# Substitutions in a Nanobody Against an ArsR Family Transcriptional Regulator

The target is an ArsR family transcriptional regulator from the Bacillus cereus group, and the binder is a nanobody. Residues of both are numbered sequentially along the chains shown.

Target sequence: MLLHDYPLKTREILIVFDLLRVMNKDNVIQPGDKELYEICGYGGPRYFKKHLDKLIHLGIINKKEINKKVILTFNNRLVAAGELGPKIFT

Starting nanobody sequence: QVQLVESGGGLVQAGGSLRLSCAASGFDFSRGIFAWYRQAPGKEREWVAAIDANGGYTKYADSVKGRFTISRDNAKNTVYLQMNSLKPEDTAVYYCYVLTYSHYWGQGTQVTVSA

Predicted complex (target, then binder):
């Protein structure tokens, strides 16, 4: 079981809050000229990436590459995490 | 299906107060992370405040910190935005947003602050 029966931890919730701050009306995360780890208050990318990857794995954040540019959205990617979605959010 | 219905907007003079409500249905409200956003004419939609599922964590945009308070009442399935010391630059359509196992926007409520 890749997914456990517990909700998002405080650090993931705080990252979600900071990413919501820079989300546009189309649910696209648009940090502008700053790095996402800076937006989320991290001094560098290493620990931040671990938490972001968890959010992507859980399907809370969808990662796409379009024209060699990485796009992050708050899309429902819960097909593989169908078990996670209900337990994380319901 | 999920519904978010904002209310409580209106016309108010600078220095005044309004309380916005976001009535939610169609999902387990107690698991939703809520935020308020606003969009002024000719500008991009901007984040205002967020509250976690149990109300333990809140965060505010610097422009509203100290003046606005986000809260939730899980018994009424409603999220609030108390807006005090309103300024003309707070004029916007205010939108409720929820993140659950998916994400949903309300249709918005107009707030107009006259000088």
């Amino acid at each position: 079981m890749l997914l456990h029966d517990y909700p998002l931890k405080t650090r993931e919730i705080l990252i979600v809050f900071d990413l919501l701050r820079v989300m546009n009306k189309d649910n696209v995360i648009q940090p502008g000229d700053k790095e996402l780890y800076e937006i989320c208050g991290y001094g560098g990318p290493r620990y931040f990436k671990k938490h972001l990857d968890k959010l992507i794995h859980l399907g809370i954040i969808n990662k796409k590459e379009i024209n060699k540019k990485v796009i992050l959205t708050f899309n429902n990617r819960l097909v593989a995490a169908g078990e996670l979605g209900p337990k994380i959010f319901t | 299906q999920v519904q978010l219905v904002e209310s409580g907007g209106g016309l108010v003079q600078a220095g005044g107060s309004l309380r916005l409500s976001c009535a939610a249905s169609g999902f387990d409200f107690s698991r939703g992370i809520f935020a308020w956003y606003r969009q002024a004419p000719g500008k991009e939609r901007e984040w205002v405040a967020a509250i976690d599922a149990n109300g333990g964590y809140t965060k505010y945009a610097d422009s509203v910190k100290g003046r606005f308070t986000i809260s939730r009442d899980n018994a009424k399935n409603t999220v609030y935005l108390q807006m005090n010391s309103l300024k003309p630059e707070d004029t916007a359509v205010y939108y409720c947003y929820v993140l659950t196992y998916s994400h949903y926007w309300g249709q918005g409520t107009q707030v107009t602050v006259s000088a």

Every structure and every effect on binding described here is the output of a prediction model; none was measured in a laboratory.

## H103->T

Residue 103 of the binder lies in CDR3. In the starting sequence, which serves as the first parent sequence, H103 hydrogen-bonds to the target's loop residue N27 and rests against it. The substitution puts a smaller, uncharged polar residue there.

The predicted affinity of the H103->T variant, set against the parent sequence, comes out ahead. T103 keeps the hydrogen bond to N27 and now touches F74, on a target strand. The modelled pose shifts, and the binder's Y97 gains a hydrogen bond to N27. A likely reason is that threonine is small enough to sit against F74 while still offering a polar group to N27. T103 is carried forward.

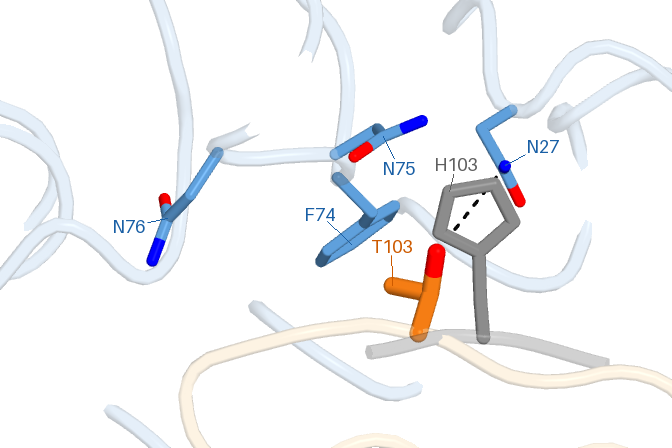
Close-up of H103->T, with the old side chain in gray, the new one in orange and target residues N27, F74, N75 and N76 in blue. Each close-up shows one of several predicted models, with close polar atoms joined by dashes; the text counts only contacts that most of the models share.

## Y97->D

Y97, also in CDR3, lies against target residues L20 and M23 and hydrogen-bonds to N27. The substitution replaces a large aromatic side chain with a short, negatively charged one.

Y97->D on the target: probable impairment, and a large one. The model no longer settles on a placement it trusts, so there are no new contacts to read. Aspartate probably cannot replace the aromatic surface that covered L20 and M23. The parent sequence keeps Y97.

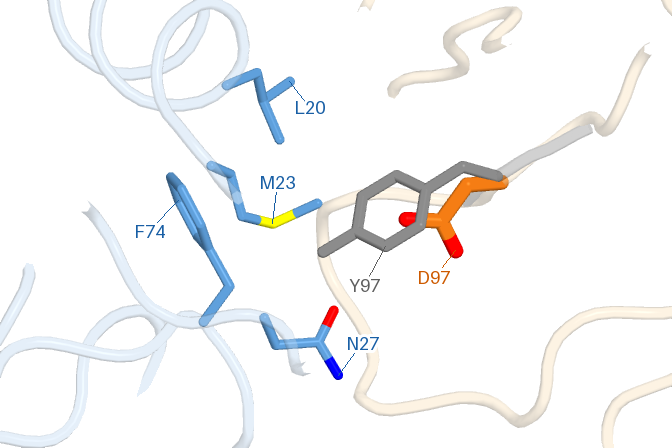
Close-up of Y97->D, laid onto the parent's pose, with target residues L20, M23, N27 and F74.

## T103->L

The next design returns to position 103, where T103 now hydrogen-bonds to target residue N27 and touches F74. Leucine is somewhat larger and entirely nonpolar.

In the T103->L variant, predicted recognition of the target is much poorer than in the parent sequence. No reliable pose emerges. The leucine side chain cannot form a hydrogen bond, so the link to N27 would be lost, which may be the main cost. T103 stays.

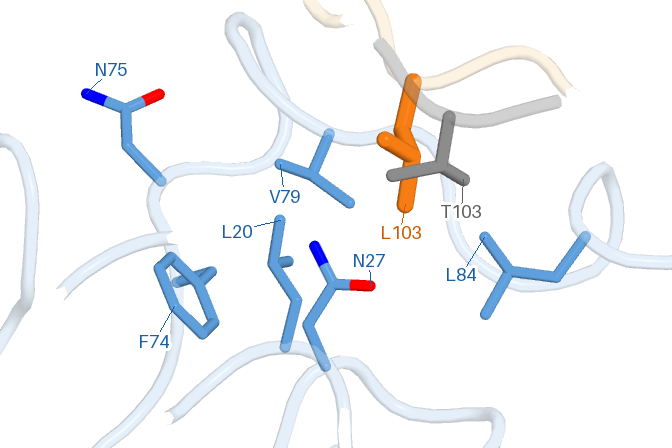
Close-up of T103->L, with target residues including N27, F74 and N75.

## Y57->F

Y57 is in CDR2 and, in the parent sequence, lies against F17 on a target helix. Phenylalanine keeps the ring and drops only the hydroxyl group.

For binding to the target, Y57->F is predicted to be strongly detrimental, and the modelled complex loses its defined pose. The parent's contact with F17 does not explain so large a drop, since phenylalanine could in principle make it too. The one chemical difference is the missing hydroxyl, which hints that a polar group matters here. Y57 stays.

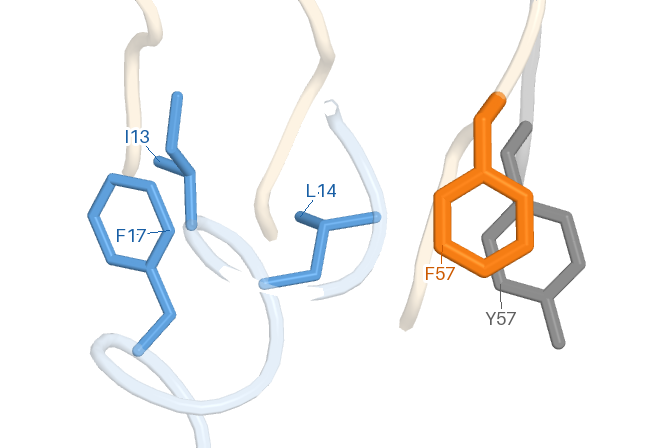
Close-up of Y57->F, with target residues I13, L14 and F17.

## Y97->Q

This design tests a neutral polar side chain at position 97, where Y97 covers target residues L20 and M23 and hydrogen-bonds to N27. Glutamine can still hydrogen-bond, but it has no ring.

The likely effect of Y97->Q is that binding gets much weaker, according to the model, which again cannot place the binder with confidence. As neither glutamine nor aspartate is tolerated, the aromatic ring itself is probably what the site needs. Y97 remains in the parent sequence.

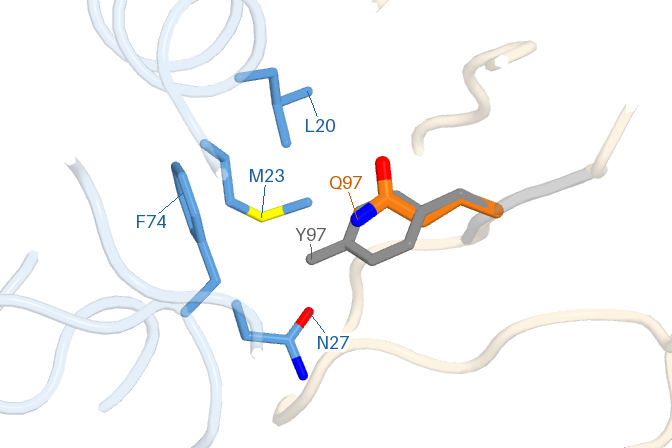
Close-up of Y97->Q, laid onto the parent's pose, with target residues L20, M23, N27 and F74.

## L99->Y

L99 sits in CDR3 and reaches two nonpolar target residues, I60 in a loop and F74 on a strand. Tyrosine is bulkier and carries a hydroxyl group.

The computed affinity of the L99->Y variant, set against the parent sequence, comes out far behind, with no dependable pose. The larger side chain probably does not fit where leucine does. L99 is kept.

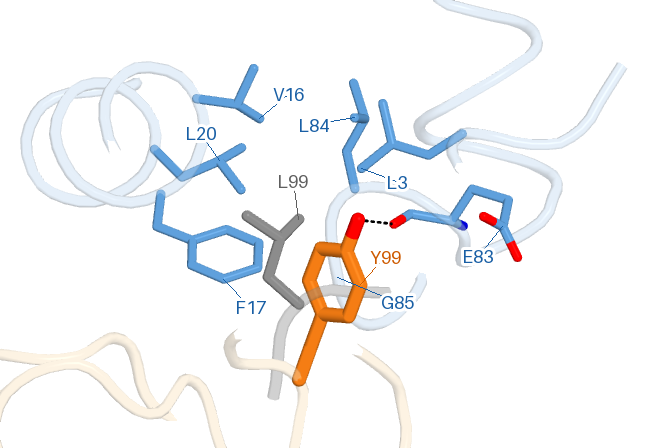
Close-up of L99->Y, with target residues including V16, F17, L20 and L84.

## Y57->E and Y97->W

Two substitutions are made together. In CDR2, Y57 lies against target residue F17, and glutamate replaces it with a negatively charged chain. In CDR3, Y97 covers L20 and M23 and hydrogen-bonds to N27, and tryptophan replaces it with a larger aromatic.

Y57->E with Y97->W on the target: probable improvement, by prediction. W97 retains all three of the tyrosine's contacts and adds F74, while E57 touches I13 as well as F17. In exchange, the binder's I33 loses F17 and L99 loses I60. The wider aromatic surface of tryptophan is a plausible contributor, but the two substitutions were not separated, so neither can claim the gain. Both E57 and W97 are carried forward.

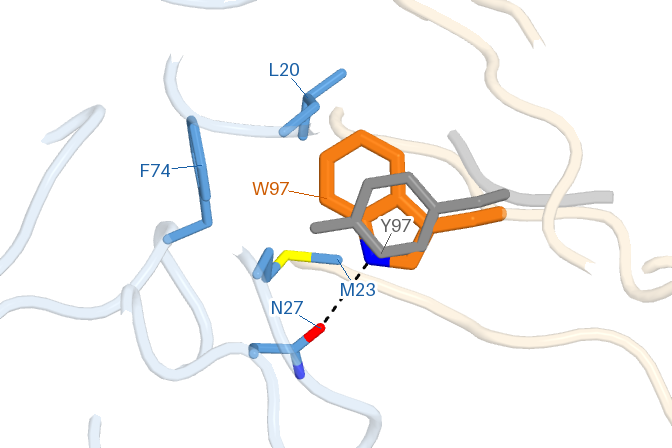
Close-up of Y97->W, with target residues L20, M23, N27 and F74.

## T103->N

T103 in CDR3 hydrogen-bonds to target residue N27, touches F74 and shares a backbone-to-backbone hydrogen bond with N75. Asparagine is polar like threonine, but its side chain ends in an amide.

In the T103->N variant, modelled recognition of the target is far poorer than in the parent sequence. Yet N103 still hydrogen-bonds to N27, adds N76 and the backbones of F74 and N75, and keeps the backbone link to N75. Y101 of the binder also gains contact with L78. These contacts do not explain the loss, and they show that counting hydrogen bonds can mislead. T103 stays.

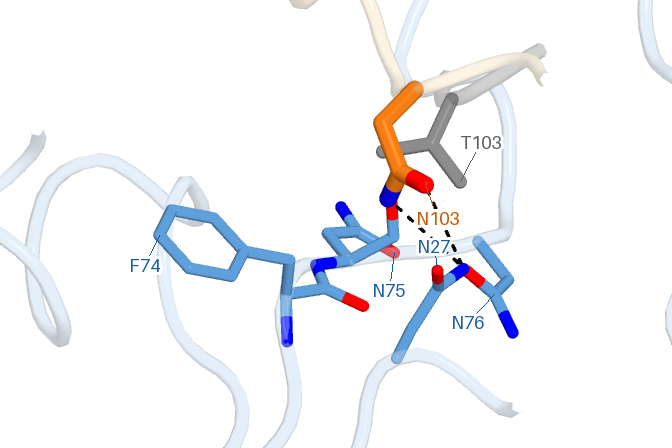
Close-up of T103->N, with target residues N27, F74, N75 and N76.

## A35->S and L99->P

A35, in CDR1, makes only marginal contact with target residue L20, and serine adds a hydroxyl group there. L99, in CDR3, lies against F74, and proline replaces it with a smaller, more rigid residue.

For binding to the target, the pair A35->S and L99->P is predicted to be strongly detrimental, and no trustworthy pose is found. Proline probably cannot fill the space that leucine occupied beside F74, though the design does not show which substitution does the harm. Neither is kept.

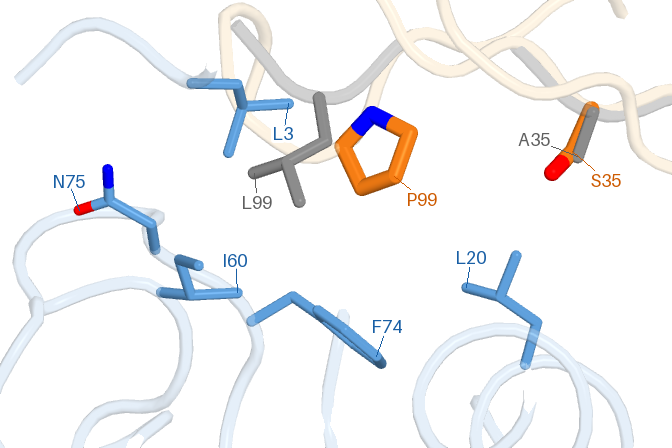
Close-up of L99->P and A35->S, laid onto the parent's pose, with target residues including L20, I60 and F74.

## D28->L and K59->W

D28 in CDR1 has no steady contact with the target, and leucine makes it nonpolar. K59 in CDR2 lies against target residue F17 and forms a salt bridge with D18, although the like-charged R21 is close by. Tryptophan there is large, aromatic and uncharged.

The likely effect of D28->L with K59->W is that binding gets much weaker, as the model sees it, with the pose no longer defined. Tryptophan cannot form the salt bridge with D18, which is a reasonable suspect, but the contribution of D28->L remains unknown. The parent sequence keeps D28 and K59.

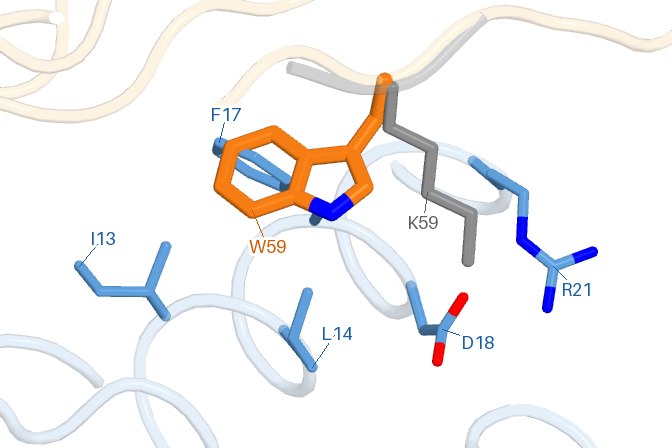
Close-up of K59->W, laid onto the parent's pose, with target residues including F17, D18 and R21.

## I51->V and D52->V

Both residues are in CDR2. I51 only grazes target residue F17, and valine is a slightly smaller version of it. D52 touches I13, and valine removes its negative charge.

The predicted affinity of the I51->V and D52->V variant, set against the parent sequence, comes out far behind. V51 still grazes F17, V52 touches F17 in place of I13, and the binder's I33 gains V16 and F17. Nothing in these contacts accounts for a large loss. The missing charge of D52 is one possibility, but the two substitutions cannot be told apart. I51 and D52 stay.

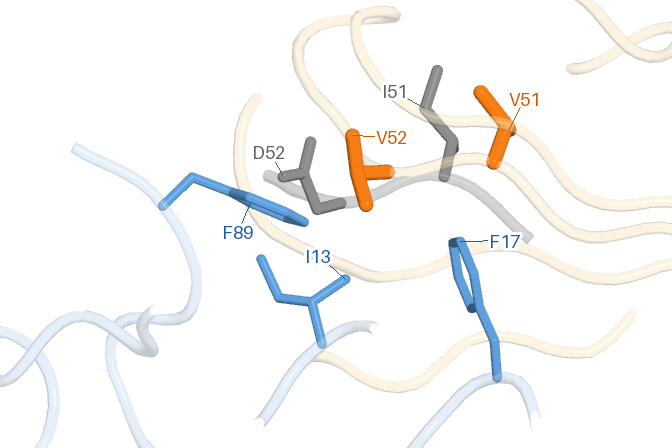
Close-up of D52->V and I51->V, with target residues I13, F17 and F89.

## E57->M

E57 in CDR2 touches target residues I13 and F17, both on a helix. Methionine is of similar length but has no charge.

E57->M on the target: probable impairment, on the model's reading, though less severe than a large loss. M57 touches I13, L14 and F17, and L99 gains I60, while D52 loses I13. The added nonpolar contact does not pay off. As with phenylalanine at this position, the absence of a strongly polar group is a likely reason. E57 stays.

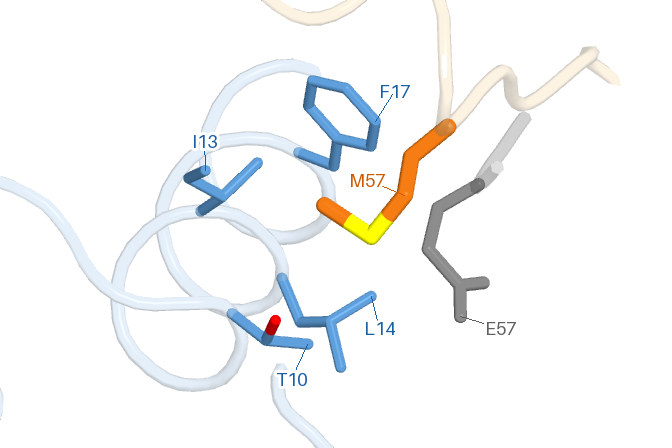
Close-up of E57->M, with target residues T10, I13, L14 and F17.

## R31->K, G55->F, E57->Y and Y101->W

Four substitutions arrive together. R31 in CDR1 and G55 in CDR2 have no steady contact with the target; lysine keeps the positive charge at 31, and phenylalanine adds an aromatic ring at 55. E57 in CDR2 touches I13 and F17, and tyrosine restores the starting residue. Y101 in CDR3 just reaches N75, and tryptophan enlarges it.

In this fourfold variant, predicted recognition of the target is improved over the parent sequence. K31 touches Y6, F55 reaches I13, and Y57 hydrogen-bonds to T10 while covering T10, I13 and F17. W101 lies against G85 and P86, and its backbone hydrogen-bonds to N75. I33 also gains V16 and F17, and L99 gains I60. More aromatic surface over a largely nonpolar patch is a plausible cause, but the credit belongs to the set. All four are carried forward.

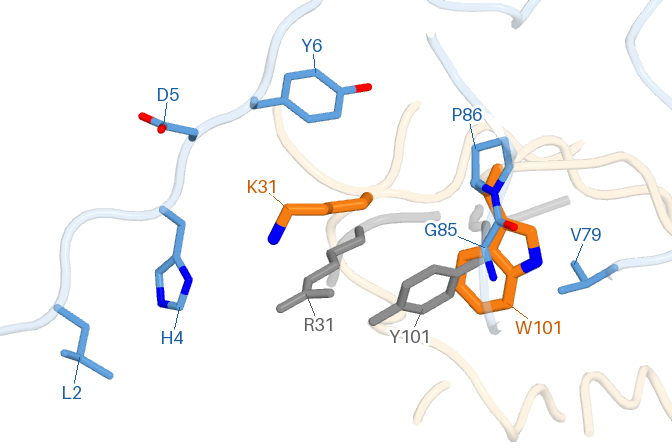
Close-up of Y101->W and R31->K, with target residues including Y6, V79, G85 and P86.

## W101->Y

This design revisits one member of that set. W101 in CDR3 lies against target residues G85 and P86, with a backbone hydrogen bond to N75. Tyrosine is a smaller aromatic.

For binding to the target, W101->Y is predicted to be neutral. Y101 gives up those contacts and touches M1 instead. The tryptophan's extra surface therefore seems to add little. W101 stays in the parent sequence.

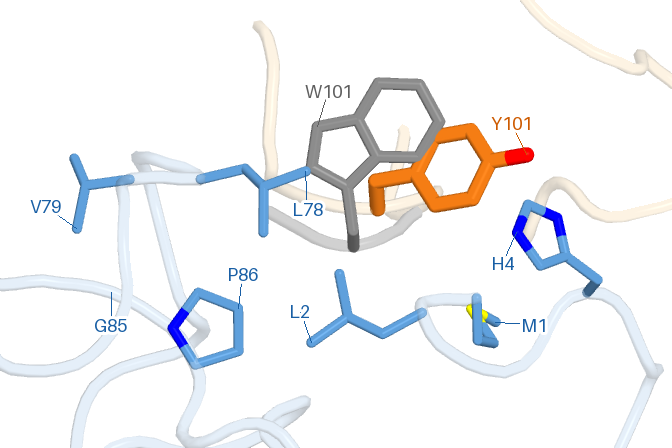
Close-up of W101->Y, with target residues including M1, V79, G85 and P86.

## W101->D

The same W101, with its contacts to G85, P86 and the N75 partner of its backbone, is now replaced by a small, negatively charged residue.

The likely effect of W101->D is that binding gets neither stronger nor weaker, as far as the model can tell. D101 barely reaches N75. Since tryptophan, tyrosine and aspartate rank about equally, the position probably carries little of the predicted affinity. W101 is again retained.

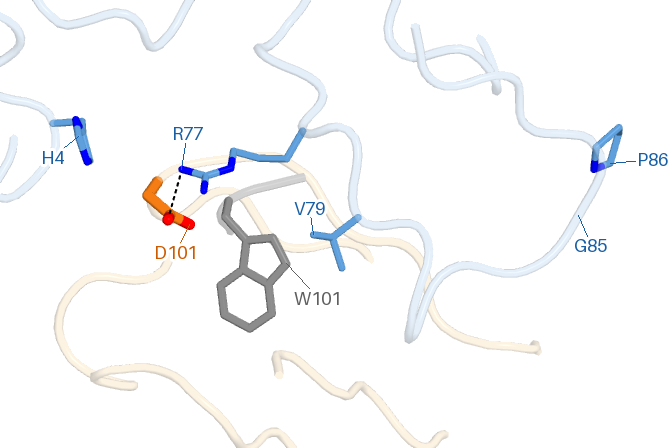
Close-up of W101->D, with target residues including R77, V79, G85 and P86.

## A53->V

A53 is in CDR2 and has no steady contact with the target. Valine is slightly larger and also nonpolar.

The computed affinity of the A53->V variant, set against the parent sequence, comes out ahead. V53 still makes no steady contact of its own. The changes lie elsewhere: the binder's K31 gains I88 and F89, and D52 gains F17. Any benefit is therefore probably indirect, with the bulkier side chain influencing its neighbors, although the contacts do not show how. V53 is carried forward.

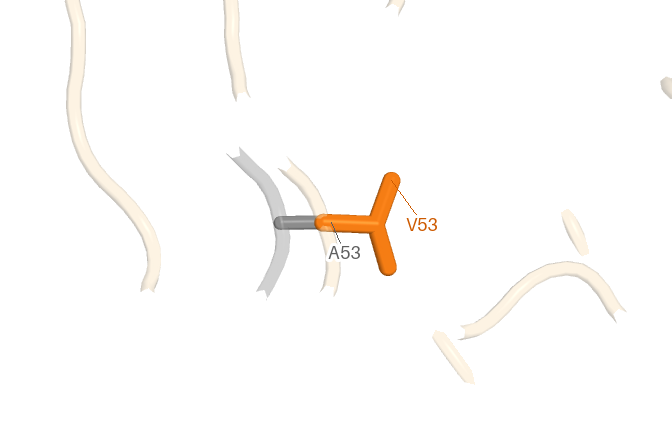
Close-up of A53->V, where no target residue is close enough to be drawn.

## L99->N

L99 in CDR3 now touches three nonpolar target residues: V16, I60 and F74. Asparagine is close to leucine in size but polar.

L99->N on the target: probable impairment, with a large predicted loss. The pose shifts, and N99 has no steady contact. K31 loses Y6 and F89, and N54 loses Y6. A polar side chain is probably a poor match for this nonpolar site. L99 stays.

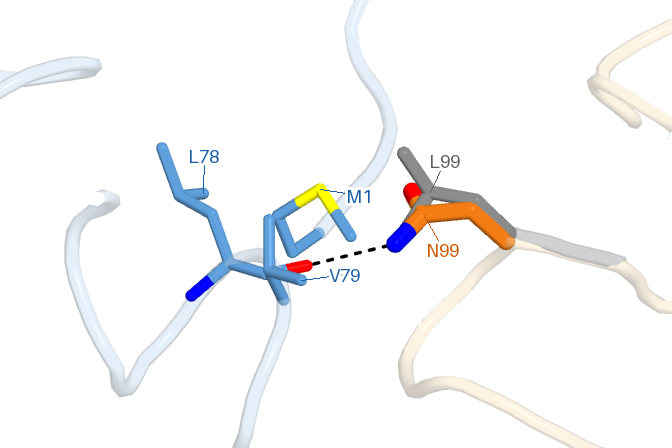
Close-up of L99->N, with the old binder laid onto the new pose and target residues M1, L78 and V79.

## A35->V

A35 in CDR1 makes only slight contact with target residue L20. Valine stays nonpolar but takes up more room.

In the A35->V variant, modelled recognition of the target is far poorer than in the parent sequence, and no confident placement is found. The slight contact with L20 cannot explain this by itself; the added bulk may simply not fit. A35 stays.

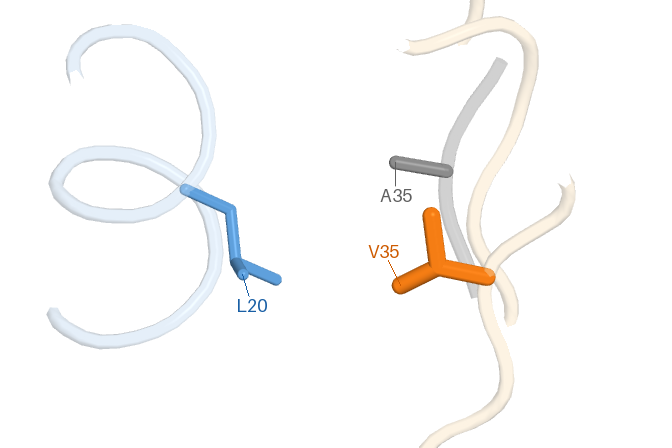
Close-up of A35->V, with target residue L20.

## The final sequence

The best design overall is the A53->V variant. Relative to the start it carries R31->K, A53->V, G55->F, Y97->W, Y101->W and H103->T, while position 57 is back to tyrosine. It is predicted to bind far better than the starting sequence, with a confidently modelled interface.

Final nanobody sequence: QVQLVESGGGLVQAGGSLRLSCAASGFDFSKGIFAWYRQAPGKEREWVAAIDVNFGYTKYADSVKGRFTISRDNAKNTVYLQMNSLKPEDTAVYYCWVLTWSTYWGQGTQVTVSA

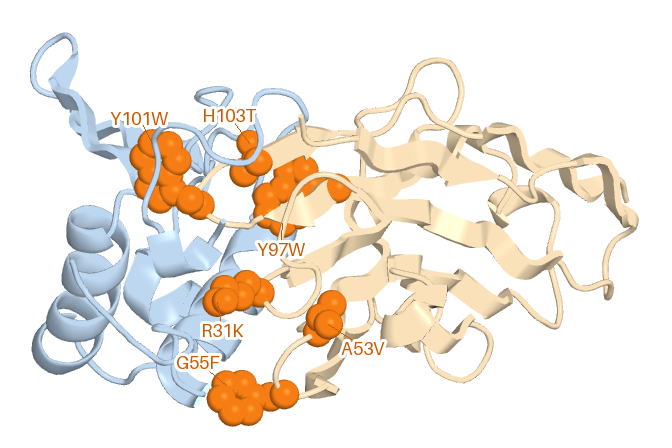
The whole final complex, with the target in pale blue, the binder in pale orange and the side chains that differ from the start as orange spheres.

## What this target wants from a binder

The predictions favor a binder that covers the target's nonpolar surface and meets its few polar groups precisely. CDR3 is the most sensitive region. Position 97 calls for a large aromatic side chain against L20 and M23 that can also hydrogen-bond to N27. Tyrosine and tryptophan both serve, although tryptophan was tried only alongside Y57->E; aspartate and glutamine are to be avoided. Position 99 favors leucine beside V16, I60 and F74. Tyrosine and asparagine are each predicted to be costly there, and proline failed in company with A35->S. Position 103 favors threonine over histidine, leucine and asparagine, and asparagine's failure remains unexplained.

In CDR2, position 57 faces T10, I13 and F17 and seems to want a side chain that combines reach with a polar or charged group. Tyrosine and glutamate appear in favored designs, whereas phenylalanine and methionine rank lower. K59 is best left alone for its salt bridge with D18, and D52 is also worth keeping, though the evidence for both comes from paired substitutions. Valine at 53 is favored without touching the target itself.

In CDR1, A35 should stay small, since valine there is predicted to be very harmful. Lysine at 31 and phenylalanine at 55 meet Y6, I13 and the I88 and F89 helix in the final model, but they arrived together, so their separate worth is unknown. Position 101 tolerates tryptophan, tyrosine and aspartate alike, which makes it a place to adjust other properties rather than to seek affinity.